# Reading an antibody interface on a DUF2188 protein

## The starting design and how it sits

The starting design is an antibody Fv that lies across a helix and a strand of a DUF2188 domain-containing protein from Rhodospirillaceae. All structures and binding effects described here come from computation, not measurement.

Target: MSRNSTNPIFWVSPHFDEWQVQTDGTDRPEALFDAKEDAVEWACRVAQHRSPGIVRVVDYHGNITSQFFFADMAGDQDRRPAA

Starting design: VH: QVQLQESGPGLVKPSETLSLTCTVSGGSFKKTLGMWGWIRQPPGKGLEWIGSILLRVITNYNPSLKSRVTISVDTSKNQFSLKMNSMTAADTAVYYCARITQVIYDDEGNPVGYYFDYWGQGTLVTVSS VL: QSALTQPPSVSGAPGQRVAISCTGSSANIGSGINVHWYQQLPRTAPKLLIYGNKIRASGVPDRFSGSQSGTSASLVITGLQPEDEADYFCQSFDLSEALYVFGTGTKVTVL

Structure prediction before any mutation:
């Protein structure tokens, strides 16, 4: 039985000497960062705001190294993102 | 090897604010994909997750406690902290800090496996009536 | 708040096998959602015992094993020893609510 298949995925991946954030299924990155940590933080804040959503971090080989899940925040403006 | 140590007062008056600090040693707190959490255990009872913090700023709180809990980080001191307002006798418990980590690409494709791999010793907080 | 269900207690004589169940739902056990286990010796902090359903934490004897099937998980202790007398908690992450969920806890008594 399938789960809700439409949760947005935000990919954090290396791009040359930078790190990019790109929503799954789009043509272009939404943001670029020098540091991995800044890219991940930005992606997580966006995923929280647009909840529900998933952030997936990949390495230079395309392997997922971390993921973070953000639950639906409908009706709760004070809700903070999930770990 | 990461080590965690809670510190703070052991006694809090009703309606006052609890403030606890967890000092992290034996690893880099600034390795920034780490997640850190607070858990409590009333005497003789089970474990209750209070909240967590990712990347120094991204917090997640137990909905039953969210209105009165704040978790923050001081990276210069390798510390993260818990503030809990409006304490009552029901909040008497041992409070633990812990490191959160995750299982990635183990046996089952895309696993979801967040767990607490290192715990502090715990500190008893008593709320006196 | 939801909790994973465990039996309140189990017991066994030294050398025997005990099993501890941990029952949840499709939102928090199975389908890629892992279960982890903690041992809490009397008056001590919990210690990671098993993670990722079946992987023993460093230093944990091989008489401890974990498994997961459907929306349940199990911790098995074989060759039960007096020092195994402790409380045991399972834990997972509820994907739908983005919450950390602990089991209700099981006291293991060595007879």

Numbering runs sequentially along each chain. Antibody residues are marked VH or VL, and all others belong to the target.

On the helix, VH Thr32, Leu33, Leu55, Val57 and Ile58 cover Glu37, Val40, Glu41 and Cys44, while VH Arg56 forms a salt bridge with Glu41. On the strand, VH Met35 and Leu54 meet Phe68, CDR-H3 runs along Ile64 to Gln67, and VL Leu95 rests on Phe69. Each candidate is made from and compared with the template, the best design so far.

## The helix and the strand

Q: What comes of isoleucine in place of VH Leu33 and arginine in place of VH Tyr114?

A: Predicted affinity is far lower. In the template, VH Leu33 rests against Val40 and VH Tyr114 hydrogen-bonds to the Gln67 backbone. The candidate cannot be placed reliably, so its contacts are unknown. Earlier branching or the trade of a ring for a charge could each spoil the fit.

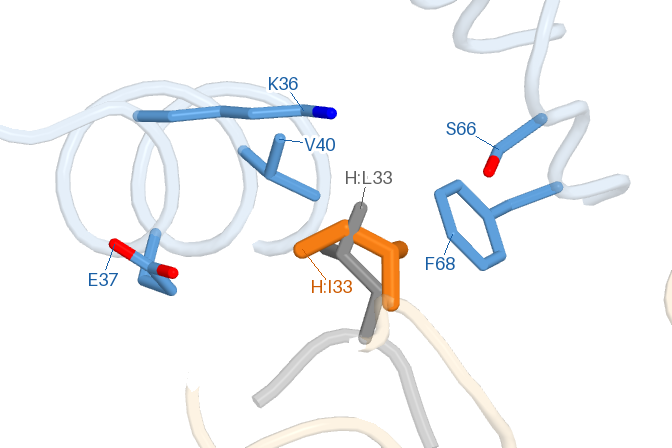
Isoleucine (orange) in place of VH Leu33 (gray), with target residues including Glu37, Val40 and Phe68 in blue. Each close-up shows one of several predicted models, with close polar atoms joined by dashes; the text follows the consensus of the predictions, so the two can differ.

Q: What about serine in place of both VH Thr32 and VH Arg56?

A: Computed binding goes up, and this becomes the template. The VH Thr32 contact with Glu37 and the VH Arg56 salt bridge to Glu41 both disappear, and neither serine holds a lasting contact. The contacts do not explain the gain, though that salt bridge appears dispensable.

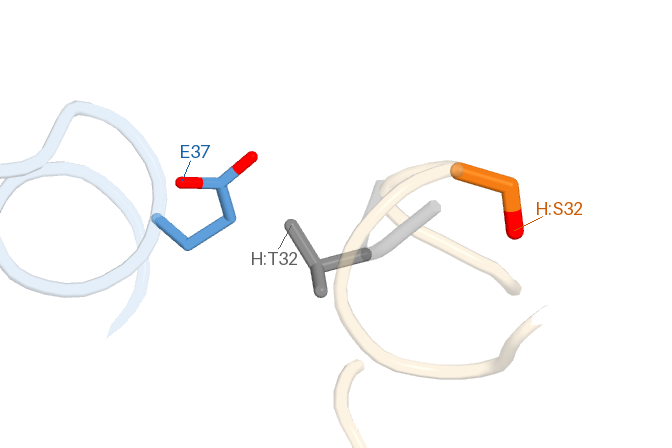
Serine in place of VH Thr32, shown with Glu37.

Q: How does serine in place of VH Tyr114 fare alongside tryptophan in place of VL Phe93?

A: The pair is expected to hurt badly. VH Tyr114 bonds to the Gln67 backbone and leans on Phe69, which VL Phe93 only grazes. No dependable pose emerges. Serine is probably too short to do the tyrosine's two jobs, although the larger tryptophan may also crowd the site.

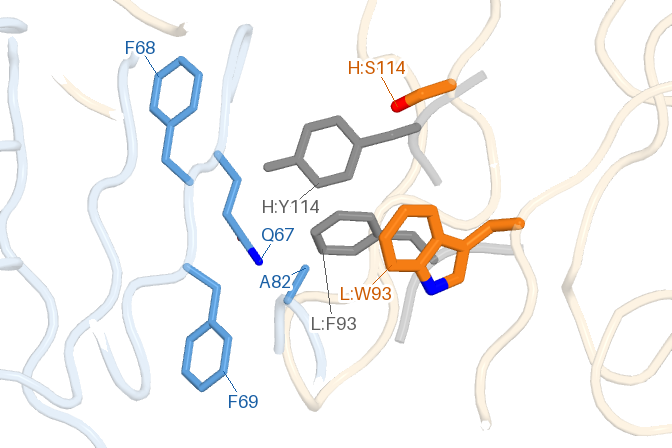
Serine in place of VH Tyr114 and tryptophan in place of VL Phe93, with Gln67, Phe68, Phe69 and Ala82.

Q: What follows from serine in place of both VH Ile104 and VL Ala98?

A: These mutations are predicted to diminish binding sharply. VH Ile104 lies along the stretch from Ile64 to Gln67, whereas VL Ala98 just brushes Phe69 and Ala71. The new arrangement is uncertain. Losing the isoleucine's broad nonpolar surface is the likelier cause, but it is not tested alone.

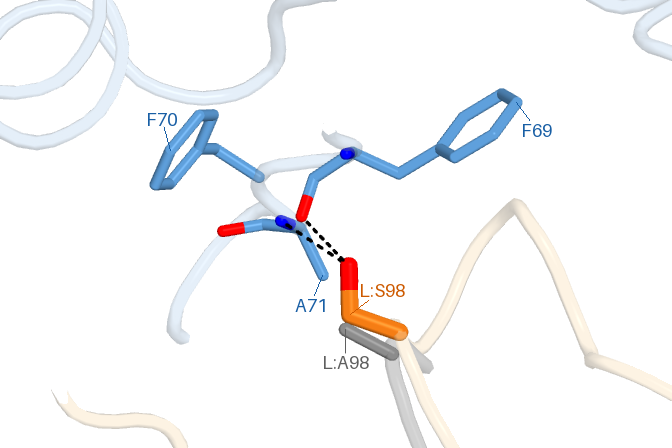
Serine in place of VL Ala98, near Phe69, Phe70 and Ala71.

## CDR-H2 and the surrounding loops

Q: What happens with threonine in place of VH Val57 and isoleucine in place of VH Gly109?

A: The combination is computed to be favorable and is carried forward as the template. Valine simply lies against Glu41 and Arg45, while threonine, similar in shape but bearing a hydroxyl, hydrogen-bonds to both. That plausibly suits this charged patch. VH position 109 has no stable target contact with either residue, though an effect on loop shape remains possible.

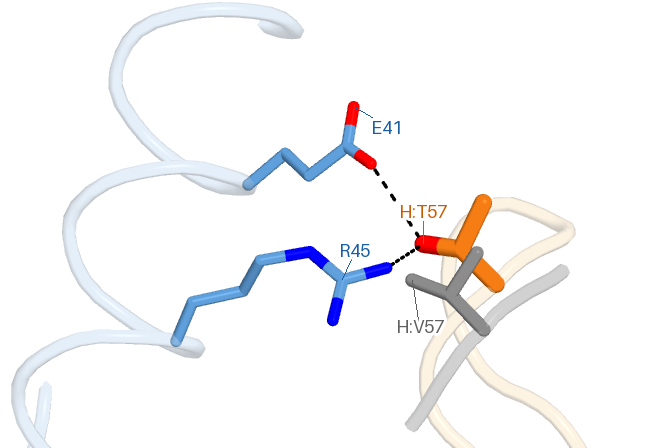
Threonine in place of VH Val57, beside Glu41 and Arg45.

Q: How about phenylalanine in place of VH Met35 with glutamate in place of VL Ile33?

A: Computed binding goes down steeply, and the model settles on no trustworthy pose. VH Met35 sits against Phe68, where a rigid ring may fit less easily than a flexible chain. VL Ile33 makes no lasting target contact, but a charge there could disturb the antibody's own loops.

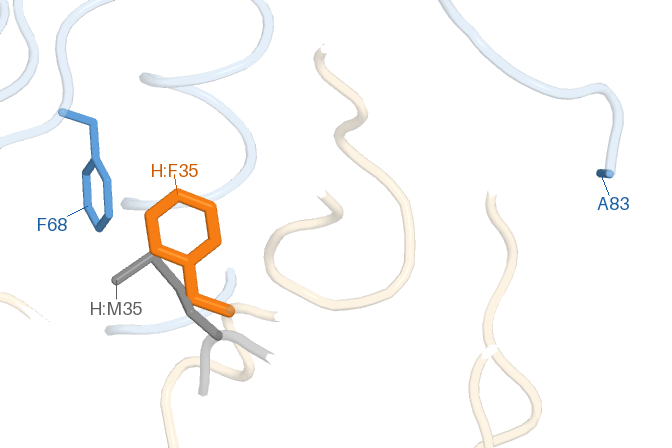
Phenylalanine in place of VH Met35, with Phe68 and Ala83.

Q: What does tryptophan in place of VH Tyr115 do?

A: Predicted affinity is about the same, so the template stays. Neither ring engages the target steadily. The pose shifts, bringing VH Thr57 against Glu41 and VH Ile104 against Gln67, but the added contacts bring no clear benefit.

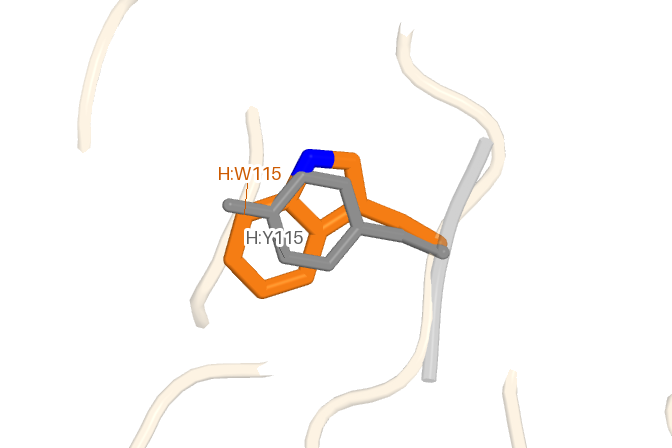
Tryptophan in place of VH Tyr115, with no target residue close enough to draw.

Q: What results from serine in place of VH Ile58 and histidine in place of VH Asn110?

A: The pair is computed to be strongly unfavorable. In the template, VH Ile58 covers Cys44, and VH Asn110 skims the target's Arg56 and Gln67. The candidate docks differently, with the serine bonding to Glu18 and the histidine against Gly62. Losing nonpolar cover for Cys44 may help dislodge the original pose.

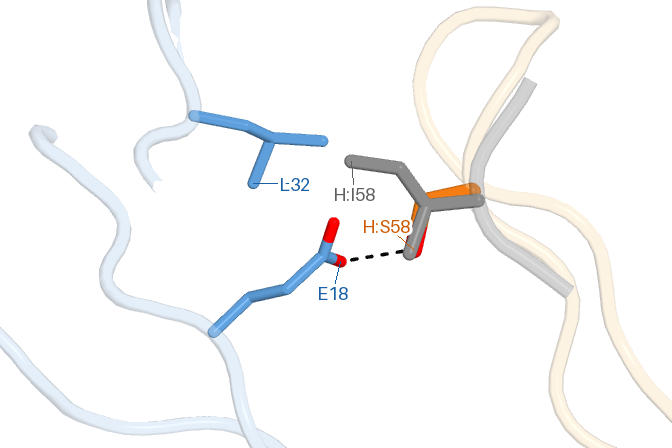
Serine in place of VH Ile58, with Glu18 and Leu32, and the old binder laid onto the new pose.

## Near Phe68, Phe69 and the target's tail

Q: What is the effect of isoleucine in place of VH Asn60 and arginine in place of VL Ser96?

A: Computed binding hardly moves, and neither mutation is kept. VH Asn60 meets Pro81 and Ala82 in the tail, while isoleucine only brushes Gln48 and Phe70. VL position 96 loses its faint touch on Ala71 and Asp72, and VH Leu55 gains contact with Glu37. These outlying positions seem tolerant.

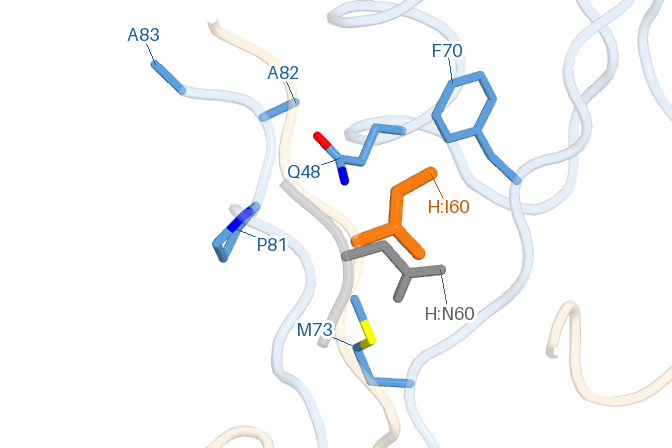
Isoleucine in place of VH Asn60, with Gln48, Phe70, Pro81 and Ala82 among the residues drawn.

Q: And aspartate in place of VL Ser31 with leucine in place of VL Phe93?

A: Predicted affinity is much lower. VL position 31 has no regular target contact before or after. Leucine loses the phenylalanine's contact with Ala83, while VH Thr57 gains one with Glu41. Such modest changes do not explain so large a drop. VL Phe93 may support neighboring loops, which would also fit the earlier result with tryptophan.

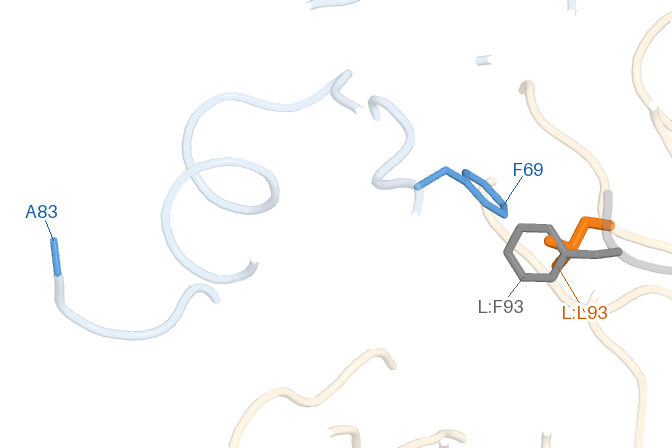
Leucine in place of VL Phe93, with Phe69 and Ala83.

Q: How does the candidate with methionine in place of VH Leu54 and aspartate in place of VH Ile109 compare?

A: It is predicted to diminish binding. Methionine keeps the leucine's contact with Phe68 and also reaches Cys44, while VH position 109 still has no steady partner. The contacts leave the loss unexplained. Methionine's flexibility or the new charge in CDR-H3 could be responsible.

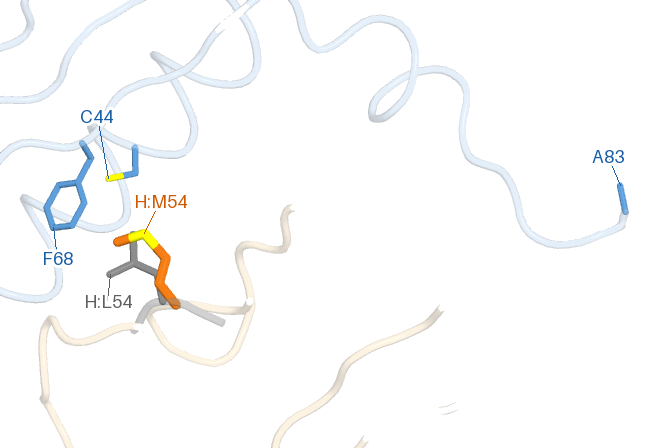
Methionine in place of VH Leu54, with Cys44, Phe68 and Ala83.

## The helix face and CDR-H3

Q: What comes of threonine in place of VH Ile58 and serine in place of VH Gln102?

A: These mutations are expected to hurt greatly, and no reliable pose is found. VH Ile58 covers Cys44, and VH Gln102 lies against Ser66 while bonding to the Gln67 backbone. Both replacements are smaller, so the hold on helix and strand may weaken together.

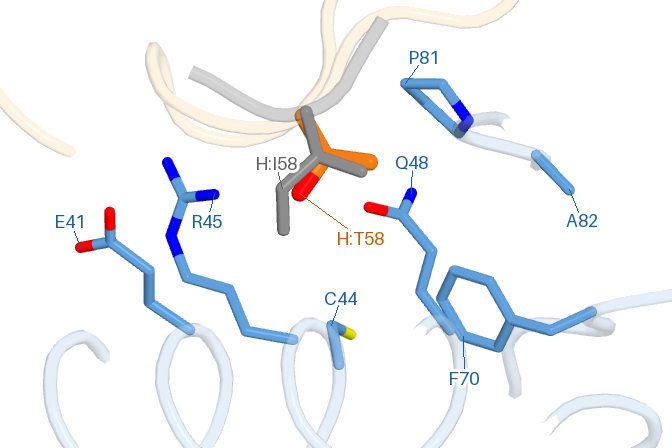
Threonine in place of VH Ile58, laid onto the earlier design's pose, with Glu41, Cys44, Arg45 and Gln48.

Q: What does arginine in place of VH Lys30 do?

A: It is predicted to boost binding and joins the template. The lysine has no persistent contact, but arginine lies against Glu37 and forms salt bridges with Asp38 and Glu41. VH Leu55 also gains contact with Glu37. Since the charge is unchanged, arginine's reach and broad hydrogen-bonding group probably make the difference.

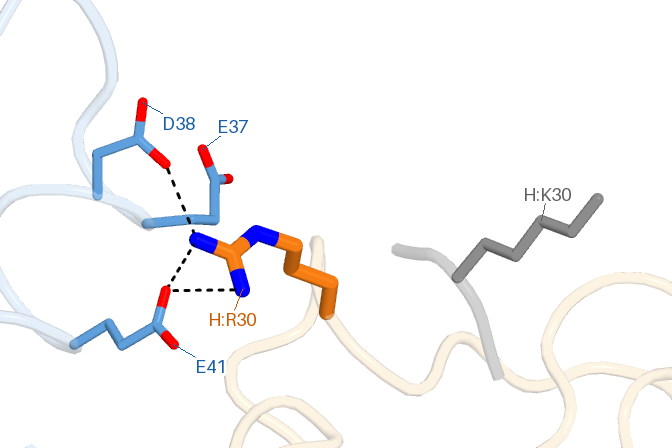
Arginine in place of VH Lys30, with Glu37, Asp38 and Glu41, and the old binder laid onto the new pose.

Q: What happens with asparagine in place of VH Leu33 and aspartate in place of VH Asn110?

A: Predicted affinity stays roughly level, and the template is unchanged. VH position 33 loses Glu37 and Val40, while the aspartate turns a glancing contact with the target's Arg56 into a salt bridge. The pose shifts: VH Ser32 reaches Val40, VH Asn60 bonds to Gln48, and VH Arg30 leaves Glu37. Gains and losses may cancel.

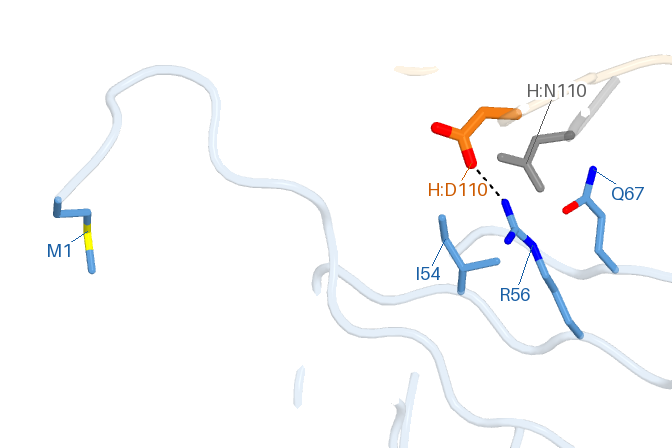
Aspartate in place of VH Asn110, with the target's Ile54, Arg56 and Gln67.

Q: How does valine in place of VH Ile58 fare with aspartate in place of VH Asn110?

A: The pair is computed to be about neutral and is not adopted. Valine keeps Cys44 but trades Glu41 and Arg45 for Phe70. The aspartate again pairs with the target's Arg56 and also touches Asn4 and Phe69. In the shifted pose, VH Leu54 reaches Cys44, and the backbones of VH Ser56 and Thr57 bond to Glu41. Valine's isoleucine-like branching may make it tolerable.

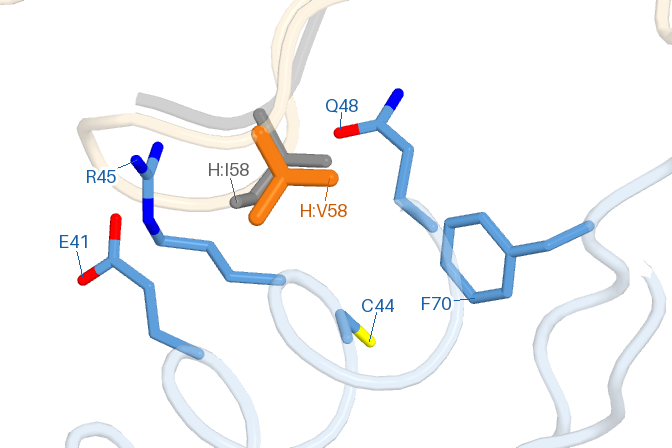
Valine in place of VH Ile58, with Glu41, Cys44, Arg45 and Phe70.

Q: What about aspartate in place of VH Asn110 and serine in place of VL Leu95?

A: Computed binding is essentially unchanged, so the template stands. The aspartate bridges to the target's Arg56 and touches Asn4, and serine preserves the leucine's contact with Phe69. The salt bridge has now appeared with different partner mutations without a net gain, suggesting it is worth little or is offset each time.

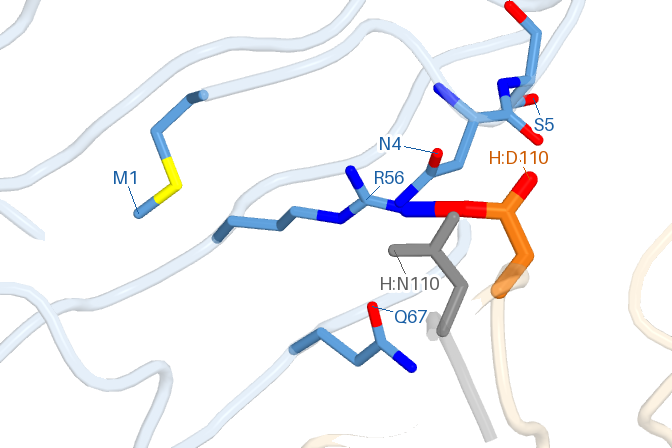
Aspartate in place of VH Asn110, with the target's Asn4, Arg56 and Gln67.

Q: What follows from asparagine in place of VH Leu33 and leucine in place of VH Ile58?

A: Predicted affinity falls a long way. Asparagine gives up Glu37 and Val40 and merely grazes Phe68. Leucine keeps Cys44 and reaches Pro81, but loses Glu41 and Arg45. The same asparagine was tolerated beside aspartate at VH position 110, so the leucine's shape, or weakening both helix contacts at once, may be the cause.

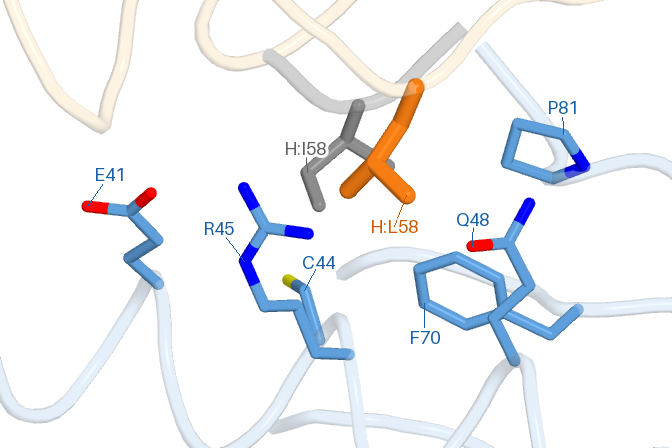
Leucine in place of VH Ile58, with Glu41, Cys44, Arg45 and Pro81.

## What this target wants from a binder

The best design carries five VH mutations: arginine in place of Lys30, serine in place of Thr32 and of Arg56, threonine in place of Val57, and isoleucine in place of Gly109. Its predicted affinity is far higher than the starting design's, and its modelled interface is moderately confident.

Final design: VH: QVQLQESGPGLVKPSETLSLTCTVSGGSFRKSLGMWGWIRQPPGKGLEWIGSILLSTITNYNPSLKSRVTISVDTSKNQFSLKMNSMTAADTAVYYCARITQVIYDDEINPVGYYFDYWGQGTLVTVSS VL: QSALTQPPSVSGAPGQRVAISCTGSSANIGSGINVHWYQQLPRTAPKLLIYGNKIRASGVPDRFSGSQSGTSASLVITGLQPEDEADYFCQSFDLSEALYVFGTGTKVTVL

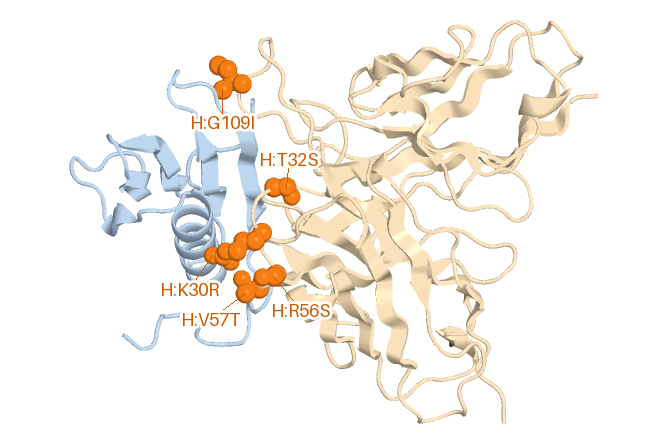
The final complex, with the target pale blue, the binder pale orange and side chains that differ from the start as orange spheres.

On the helix, the predictions favor arginine at VH 30 for the acidic patch of Glu37, Asp38 and Glu41, the only gain traced to a single mutation. They also favor a small hydrogen-bonding residue at VH 57 by Glu41 and a beta-branched, nonpolar one at VH 58 over Cys44. Leucines at VH 33 and 55 cover Val40, although the former can be replaced in some settings.

On the strand, they favor keeping VH Met35 and Leu54 against Phe68 and VH Ile104 along Ile64 to Ser66. VH Gln102, Pro111 and Tyr114 supply hydrogen bonds to Gln67, while VH Val112, VH Tyr114 and VL Leu95 meet Phe69.

The predictions weigh against shrinking VH Gln102 or Ile104, replacing VH Tyr114 or VL Phe93, adding bulk at VH 35, and putting polar residues or leucine at VH 58, though each warning rests on paired mutations. An extra contact or salt bridge does not by itself ensure higher predicted affinity.